# Mutating a minibinder against a HIT domain-containing protein

The target was a HIT domain-containing protein from Actinomycetota.

Target sequence: MATLFTRIITGELPGTFVFQDEHCVAFMTINPISRGHLLVVPRLEVDQWTDLPDDVSQHCFSVSKLIASAQKQALGCTRVALIIAGFEVPHCHIHVIPAESIDDVSFANAAQQVDFNDLASIAQQISIHLN

Starting binder sequence: MKYAFKELIKRLEKRLAQPDVTPEDKLMLRIFIQHLKSNPDIAGGYLDASPETDSKHLRVIEELLSQ

Structure prediction before any mutation:
Amino acid sequence: MATLFTRIITGELPGTFVFQDEHCVAFMTINPISRGHLLVVPRLEVDQWTDLPDDVSQHCFSVSKLIASAQKQALGCTRVALIIAGFEVPHCHIHVIPAESIDDVSFANAAQQVDFNDLASIAQQISIHLN
Amino acid sequence: MKYAFKELIKRLEKRLAQPDVTPEDKLMLRIFIQHLKSNPDIAGGYLDASPETDSKHLRVIEELLSQ
């Protein structure tokens, strides 16, 4: 049974994409800890990142770095945090989070609601810096 | 076949409130609810089974509501 993230990748669920290549995608989270918080997700359905093939995990880290640089340029954030947790969806994903303080790496501070139009605007702002 | 956004939101919210919904299904329900609520077409917003994207969304919505 396809995971929630595979369903986003295939268009079965709505997603706000920032980046796509043959190995992974990046799309906005609907529970952002900060403005611009997004997920880098391998297309390969593997639950835990420690079970990813090395080439896939290395690629996702490289894409995460590329996107984090674009976030800094687009959003002016001081830092970008990376978190791999994976308790809710059994599909490996990297949280890429614009951060001003340690409070921006706490899931307790995640927003409960989003406006998809805001997500689209933020995604466009980040995407401009990925070329 | 067309499904009114307001009716879909009501049905999805009712399903979300039920105690037997798995954590992953709760997240899928929230995604659809927030997506439909964000649509700027207030007057007659619909999902239509004819466009490919809408039919993909409707299949998953019907799956989520079928319990």

Every structure and binding outcome described here was computed rather than measured.

## Design 1: Glu24Ile and Ile31Leu

The binder containing Glu24Ile and Ile31Leu was predicted to bind more loosely than the starting sequence, the initial reference. In the binder's second helix, Glu24 had touched target Leu4 and hydrogen-bonded to its backbone, a bond that isoleucine's side chain cannot make. Leu31 kept target Ile30 but exchanged Leu4 and Pro14 for Leu13. Either mutation could have been responsible.

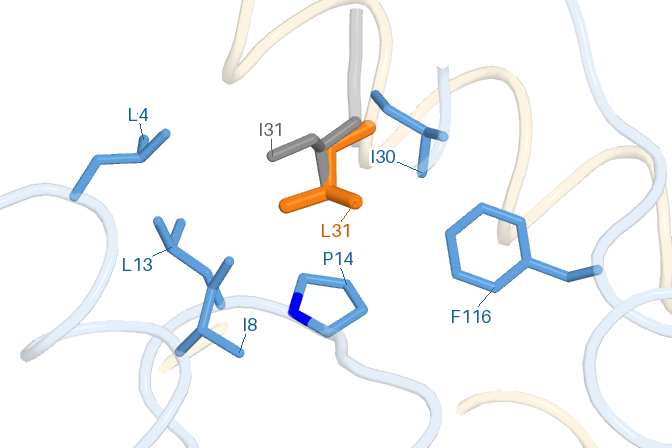
Ile31Leu near target Leu4, Leu13, Pro14 and Ile30, with the old side chain gray, the new one orange and target residues blue. In every panel, a dashed line is a polar contact in that particular model; only those that persist from model to model count as bonds in the text.

## Design 2: Glu24Ser and His35Lys

With Glu24Ser and His35Lys on the binder, predicted affinity decreased relative to the reference. Lys35, in the second helix, preserved histidine's contacts with target Pro14 and Phe116. The short Ser24 only grazed target Leu4 and lost the backbone hydrogen bond, suggesting that reach mattered there.

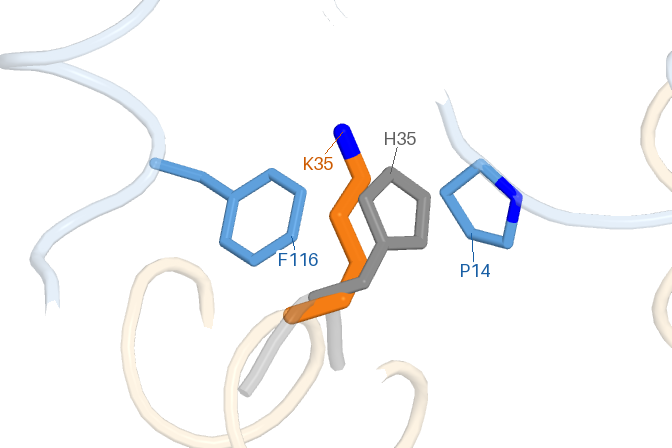
His35Lys beside target Pro14 and Phe116.

## Design 3: Phe32Trp and His35Leu

Against the reference, Phe32Trp and His35Leu lowered predicted affinity sharply. Binder Phe32 had rested against target Leu13 and Pro14, and binder His35 against target Pro14 and Phe116. The mutant could not be placed reliably, so contacts could not show whether tryptophan's bulk or the loss of histidine's ring was responsible.

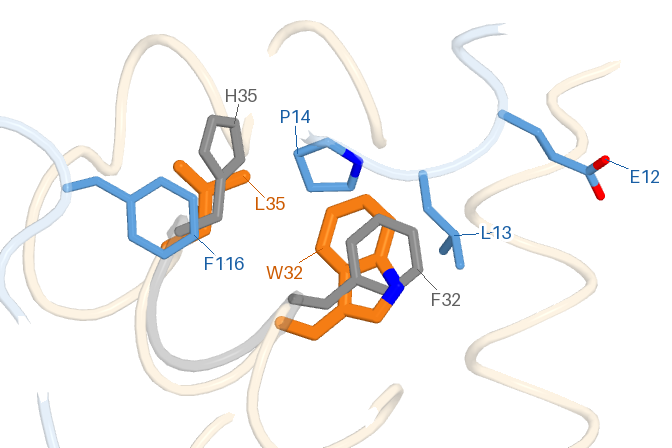
Phe32Trp and His35Leu near target Leu13, Pro14 and Phe116.

## Design 4: His35Val and Val60Asn

His35Val and Val60Asn made the binder far less sticky in the prediction. A small branched side chain replaced the ring beside target Pro14 and Phe116, while a polar amide replaced the third-helix valine that had touched target Glu12. Both may have cost packing, but no dependable arrangement of the complex emerged.

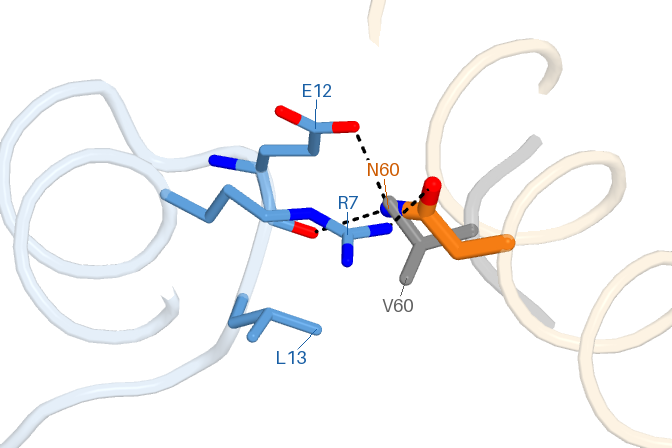
Val60Asn near target Arg7, Glu12 and Leu13.

## Design 5: Leu27Ala and Lys56Met

The sequence containing Leu27Ala and Lys56Met was modelled as binding more loosely. Binder Leu27 had spanned target Leu4 and Ile30, whereas alanine reached only Leu4. In the third helix, Met56 lay against target Glu12 but lost lysine's hydrogen bond to the backbone of target Thr10, having no side-chain donor.

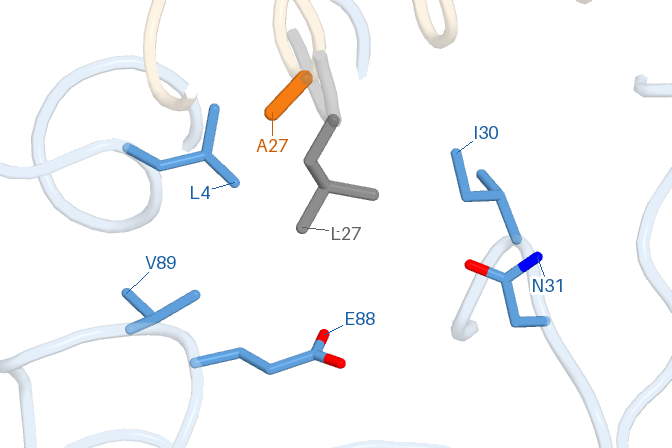
Leu27Ala near target Leu4, Ile30 and Glu88.

## Design 6: Glu24Asn and Phe32Trp

With Glu24Asn and Phe32Trp, computed affinity fell far below that of the reference. The original residues had engaged target Leu4, Leu13 and Pro14; the new contacts were too uncertain to interpret. Tryptophan at 32 had again accompanied a large loss, hinting at limited room, although it was not tested alone.

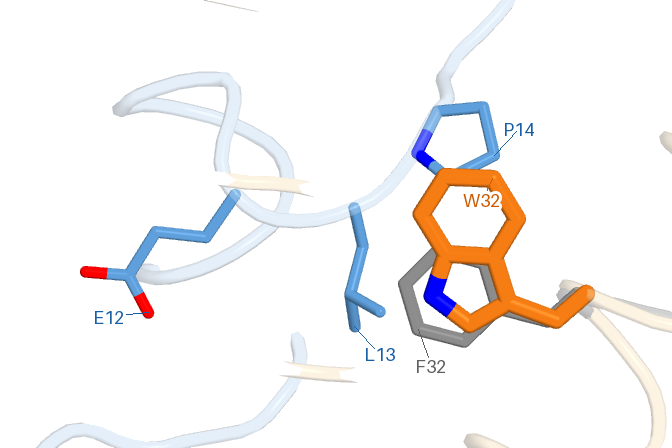
Phe32Trp beside target Glu12, Leu13 and Pro14.

## Design 7: His35Leu and Glu63Ile

Taking the reference as the baseline, His35Leu and Glu63Ile greatly lowered expected affinity. Isoleucine could not replace the salt bridge from Glu63, in the binder's third helix, to target Arg7, and leucine again removed the ring beside target Pro14 and Phe116. With the binder's placement unresolved, both explanations remained tentative.

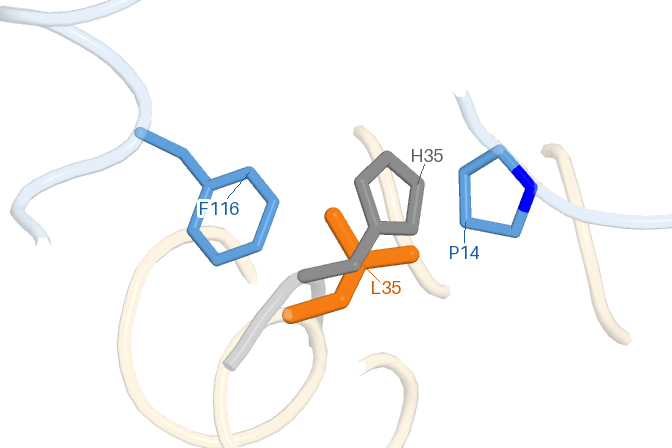
His35Leu beside target Pro14 and Phe116.

## Design 8: Phe32Ile and Gln34Thr

Phe32Ile and Gln34Thr rendered the modelled binder less sticky. Ile32 retained target Leu13 but lost Pro14, while Thr34 retained target Phe116 and exchanged Gln113 for Val114. Both new residues branch close to the backbone, which tends to disfavor helices and may have compounded the altered packing.

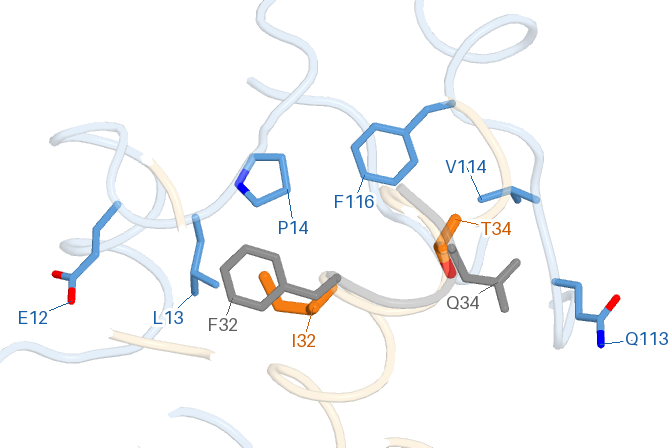
Gln34Thr and Phe32Ile near target Leu13, Pro14, Gln113, Val114 and Phe116.

## Design 9: Ile31Arg and Pro51Asn

The sequence containing Ile31Arg and Pro51Asn was predicted to bind more tightly and became the reference, carrying both mutations forward. Arg31 kept target Pro14 and Ile30, exchanged Leu4 for Ile8, and added a hydrogen bond to the Pro14 backbone. Arginine's long nonpolar stem can lie along hydrophobic residues while its tip donates to a carbonyl. Binder position 51, in a loop, had no lasting target contact before or after, making Arg31 the likelier, though unproven, contributor.

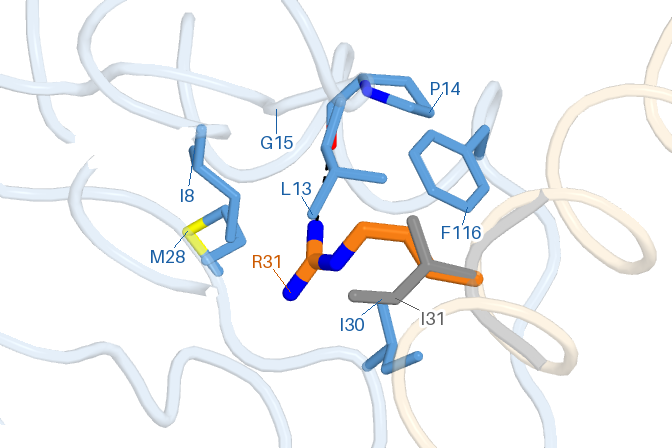
Ile31Arg among target Ile8, Pro14 and Ile30.

## Design 10: Glu24Arg and Glu63Lys

With Glu24Arg and Glu63Lys, predicted affinity decreased relative to the new reference. Arg24 left target Leu4 for Met1 and the Ala2 backbone, and sat near the similarly charged target Arg7. Lys63 lost the salt bridge to that same arginine. This part of the target appeared to prefer acidic partners.

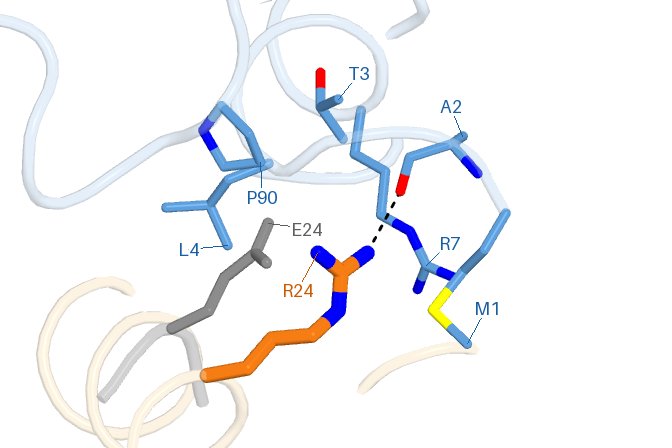
Glu24Arg near target Met1, Ala2, Leu4 and Arg7.

## Design 11: Arg31Gln and Glu63Asp

Compared with the reference, Arg31Gln and Glu63Asp lowered computed affinity steeply. Gln31 still hydrogen-bonded to target Pro14 but no longer reached Ile8. Asp63 kept its charge yet lost target Arg7, presumably because it was too short. Elsewhere, binder His35 lost target Phe116, and binder Ser38 lost hydrogen bonds to target Asp115 and Phe116.

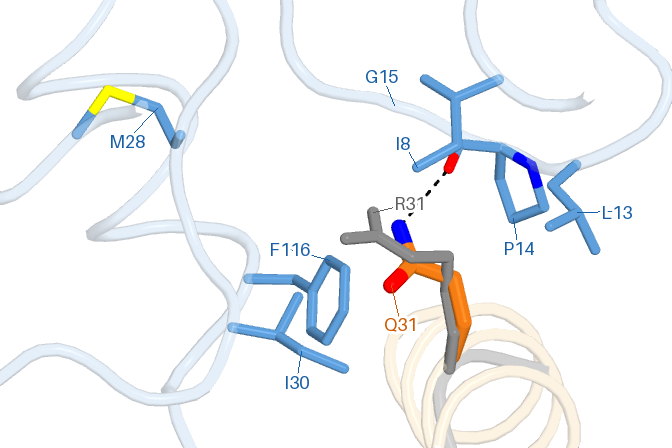
Arg31Gln among target Ile8, Pro14 and Ile30.

## Design 12: Lys56Tyr and His57Asn

Lys56Tyr and His57Asn were predicted to leave the binder much less sticky. The original residues had hydrogen-bonded to the target backbone at Thr10 and Gly11, with histidine also covering Glu12 through Pro14. The grip on this target loop may have been disrupted, but no trustworthy complex was available to confirm it.

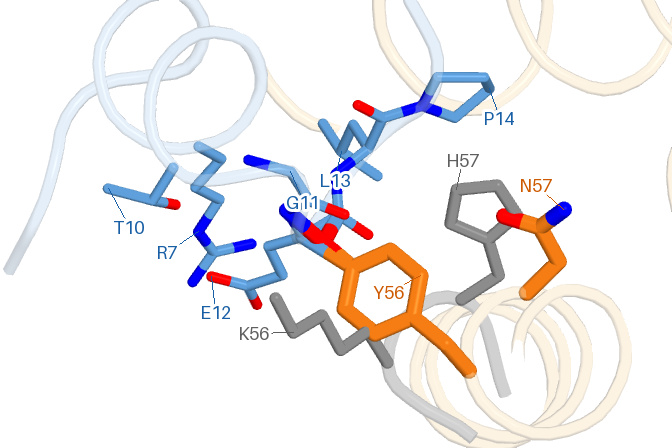
Lys56Tyr and His57Asn along target Thr10 through Pro14.

## Design 13: Phe32Leu and His35Tyr

The sequence containing Phe32Leu and His35Tyr bound more tightly in the prediction and became the reference, with both mutations retained. Leu32 still met target Leu13 and Pro14, and Tyr35 still met target Pro14 and Phe116. These unchanged partners did not explain the gain, though a smaller residue beside a larger ring may have fitted better.

Elsewhere, binder Lys56 and Val60 gained contacts with target Gly11 and Leu13, respectively. Binder His57 traded packing against target Glu12 for a hydrogen bond to its backbone, and binder Ser38 lost its bond to target Asp115.

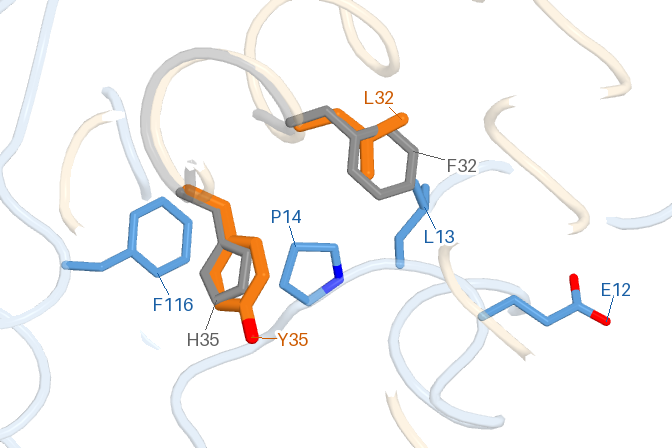
Phe32Leu and His35Tyr near target Leu13, Pro14 and Phe116.

## Design 14: Gln34Ala and Ile42Ala

With Gln34Ala and Ile42Ala, predicted affinity roughly matched the reference, which was kept. Ala34 retained target Phe116 but gave up Gln113 and hydrogen bonds to the Gln112 and Val114 backbone. Binder loop position 42 had no persistent target contact either way. The lost bonds may have been worth little, or offset by new contacts such as binder Met28 with target Arg7.

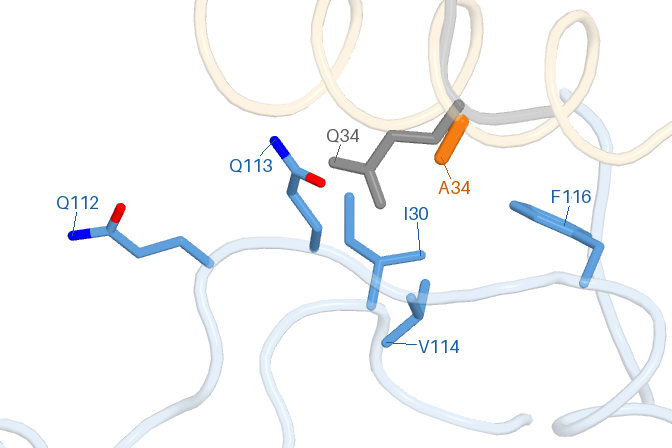
Gln34Ala near target Gln112, Gln113, Val114 and Phe116.

## Design 15: Leu32Lys and Glu63Lys

Against the reference, Leu32Lys and Glu63Lys greatly reduced predicted affinity. One lysine put a charge where leucine had covered the nonpolar target Leu13 and Pro14; the other reversed the charge facing target Arg7. The binding geometry was uncertain, but the milder loss with Glu63Lys in design 10 suggested that Lys32 contributed.

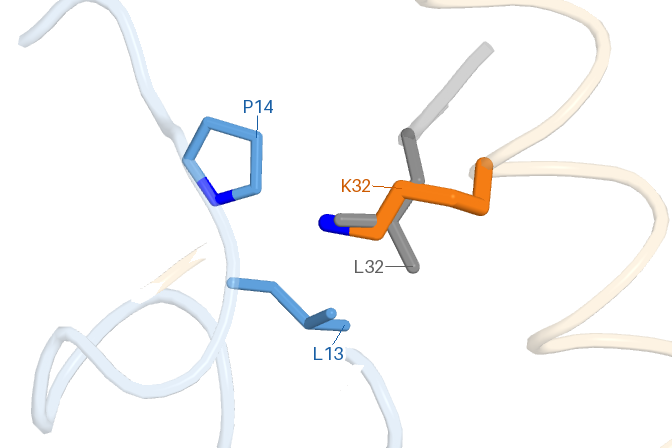
Leu32Lys beside target Leu13 and Pro14.

## Design 16: Met28Ala and Tyr35Arg

Met28Ala and Tyr35Arg made the modelled binder far less sticky. Ala28 scarcely reached target Leu4 and Leu13, which methionine had covered, while Arg35 kept tyrosine's partners. Binder Leu32 also lost target Pro14, and binder Gln34 and Ser38 each lost a hydrogen bond. Reduced hydrophobic burial was a plausible cause, but neither mutation was isolated.

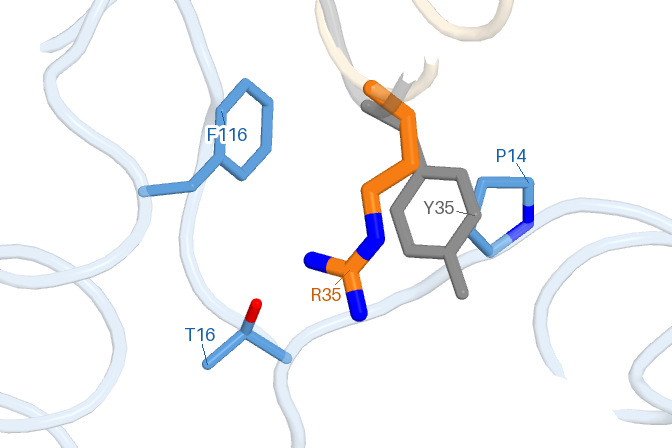
Tyr35Arg near target Pro14, Thr16 and Phe116.

## Design 17: Glu24Asp and Ser38Asp

The sequence containing Glu24Asp and Ser38Asp was predicted to bind more loosely. Asp24, one carbon shorter than glutamate, lost target Leu4 and only brushed Glu88. Asp38 preserved hydrogen bonds to target Phe116 and Asn117 but brought a negative charge beside target Asp115, probably causing repulsion.

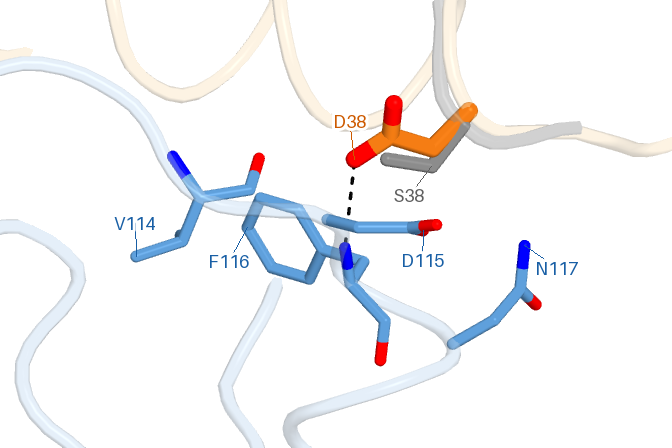
Ser38Asp beside target Asp115, Phe116 and Asn117.

## What the target wants from a binder

The best binder was design 13, combining Ile31Arg, Phe32Leu, His35Tyr and Pro51Asn. It was predicted to bind far better than the start, with a confidently modelled interface.

Final sequence: MKYAFKELIKRLEKRLAQPDVTPEDKLMLRRLIQYLKSNPDIAGGYLDASNETDSKHLRVIEELLSQ

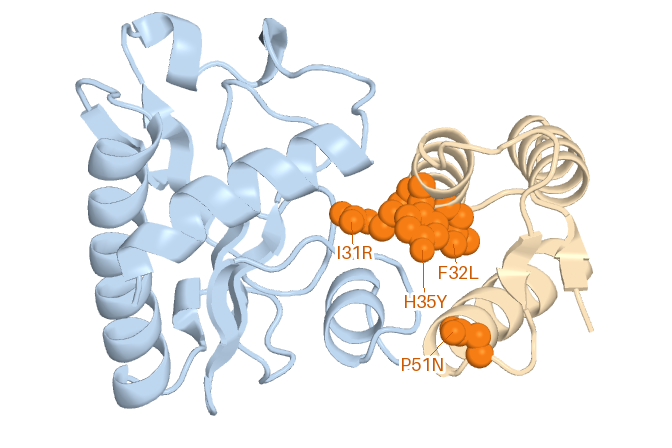
The final complex, with the target pale blue, the binder pale orange and side chains differing from the start as orange spheres.

The predictions favored nonpolar cover over target Leu4, Leu13, Pro14 and Phe116, combined with hydrogen bonds to the target backbone. On the binder's second helix, that meant hydrophobic Leu27, Met28 and Leu32, an aromatic tyrosine at 35, and a long donor such as arginine at 31. Glutamate at 24 and a small, neutral serine at 38 flanked them, while Gln34 appeared more dispensable. On its third helix, the predictions favored Lys56 and His57 as donors to the target loop, Val60 for packing, and Glu63 to reach target Arg7.

Because mutations came in pairs, individual preferences remained inferences. The predictions disfavored shortening or reversing the charge of binder Glu24 and Glu63, trimming 27 or 28 to alanine, and removing the donor at 56. They also argued against tryptophan, isoleucine or lysine at 32, nonaromatic residues at 35, and an acid at 38.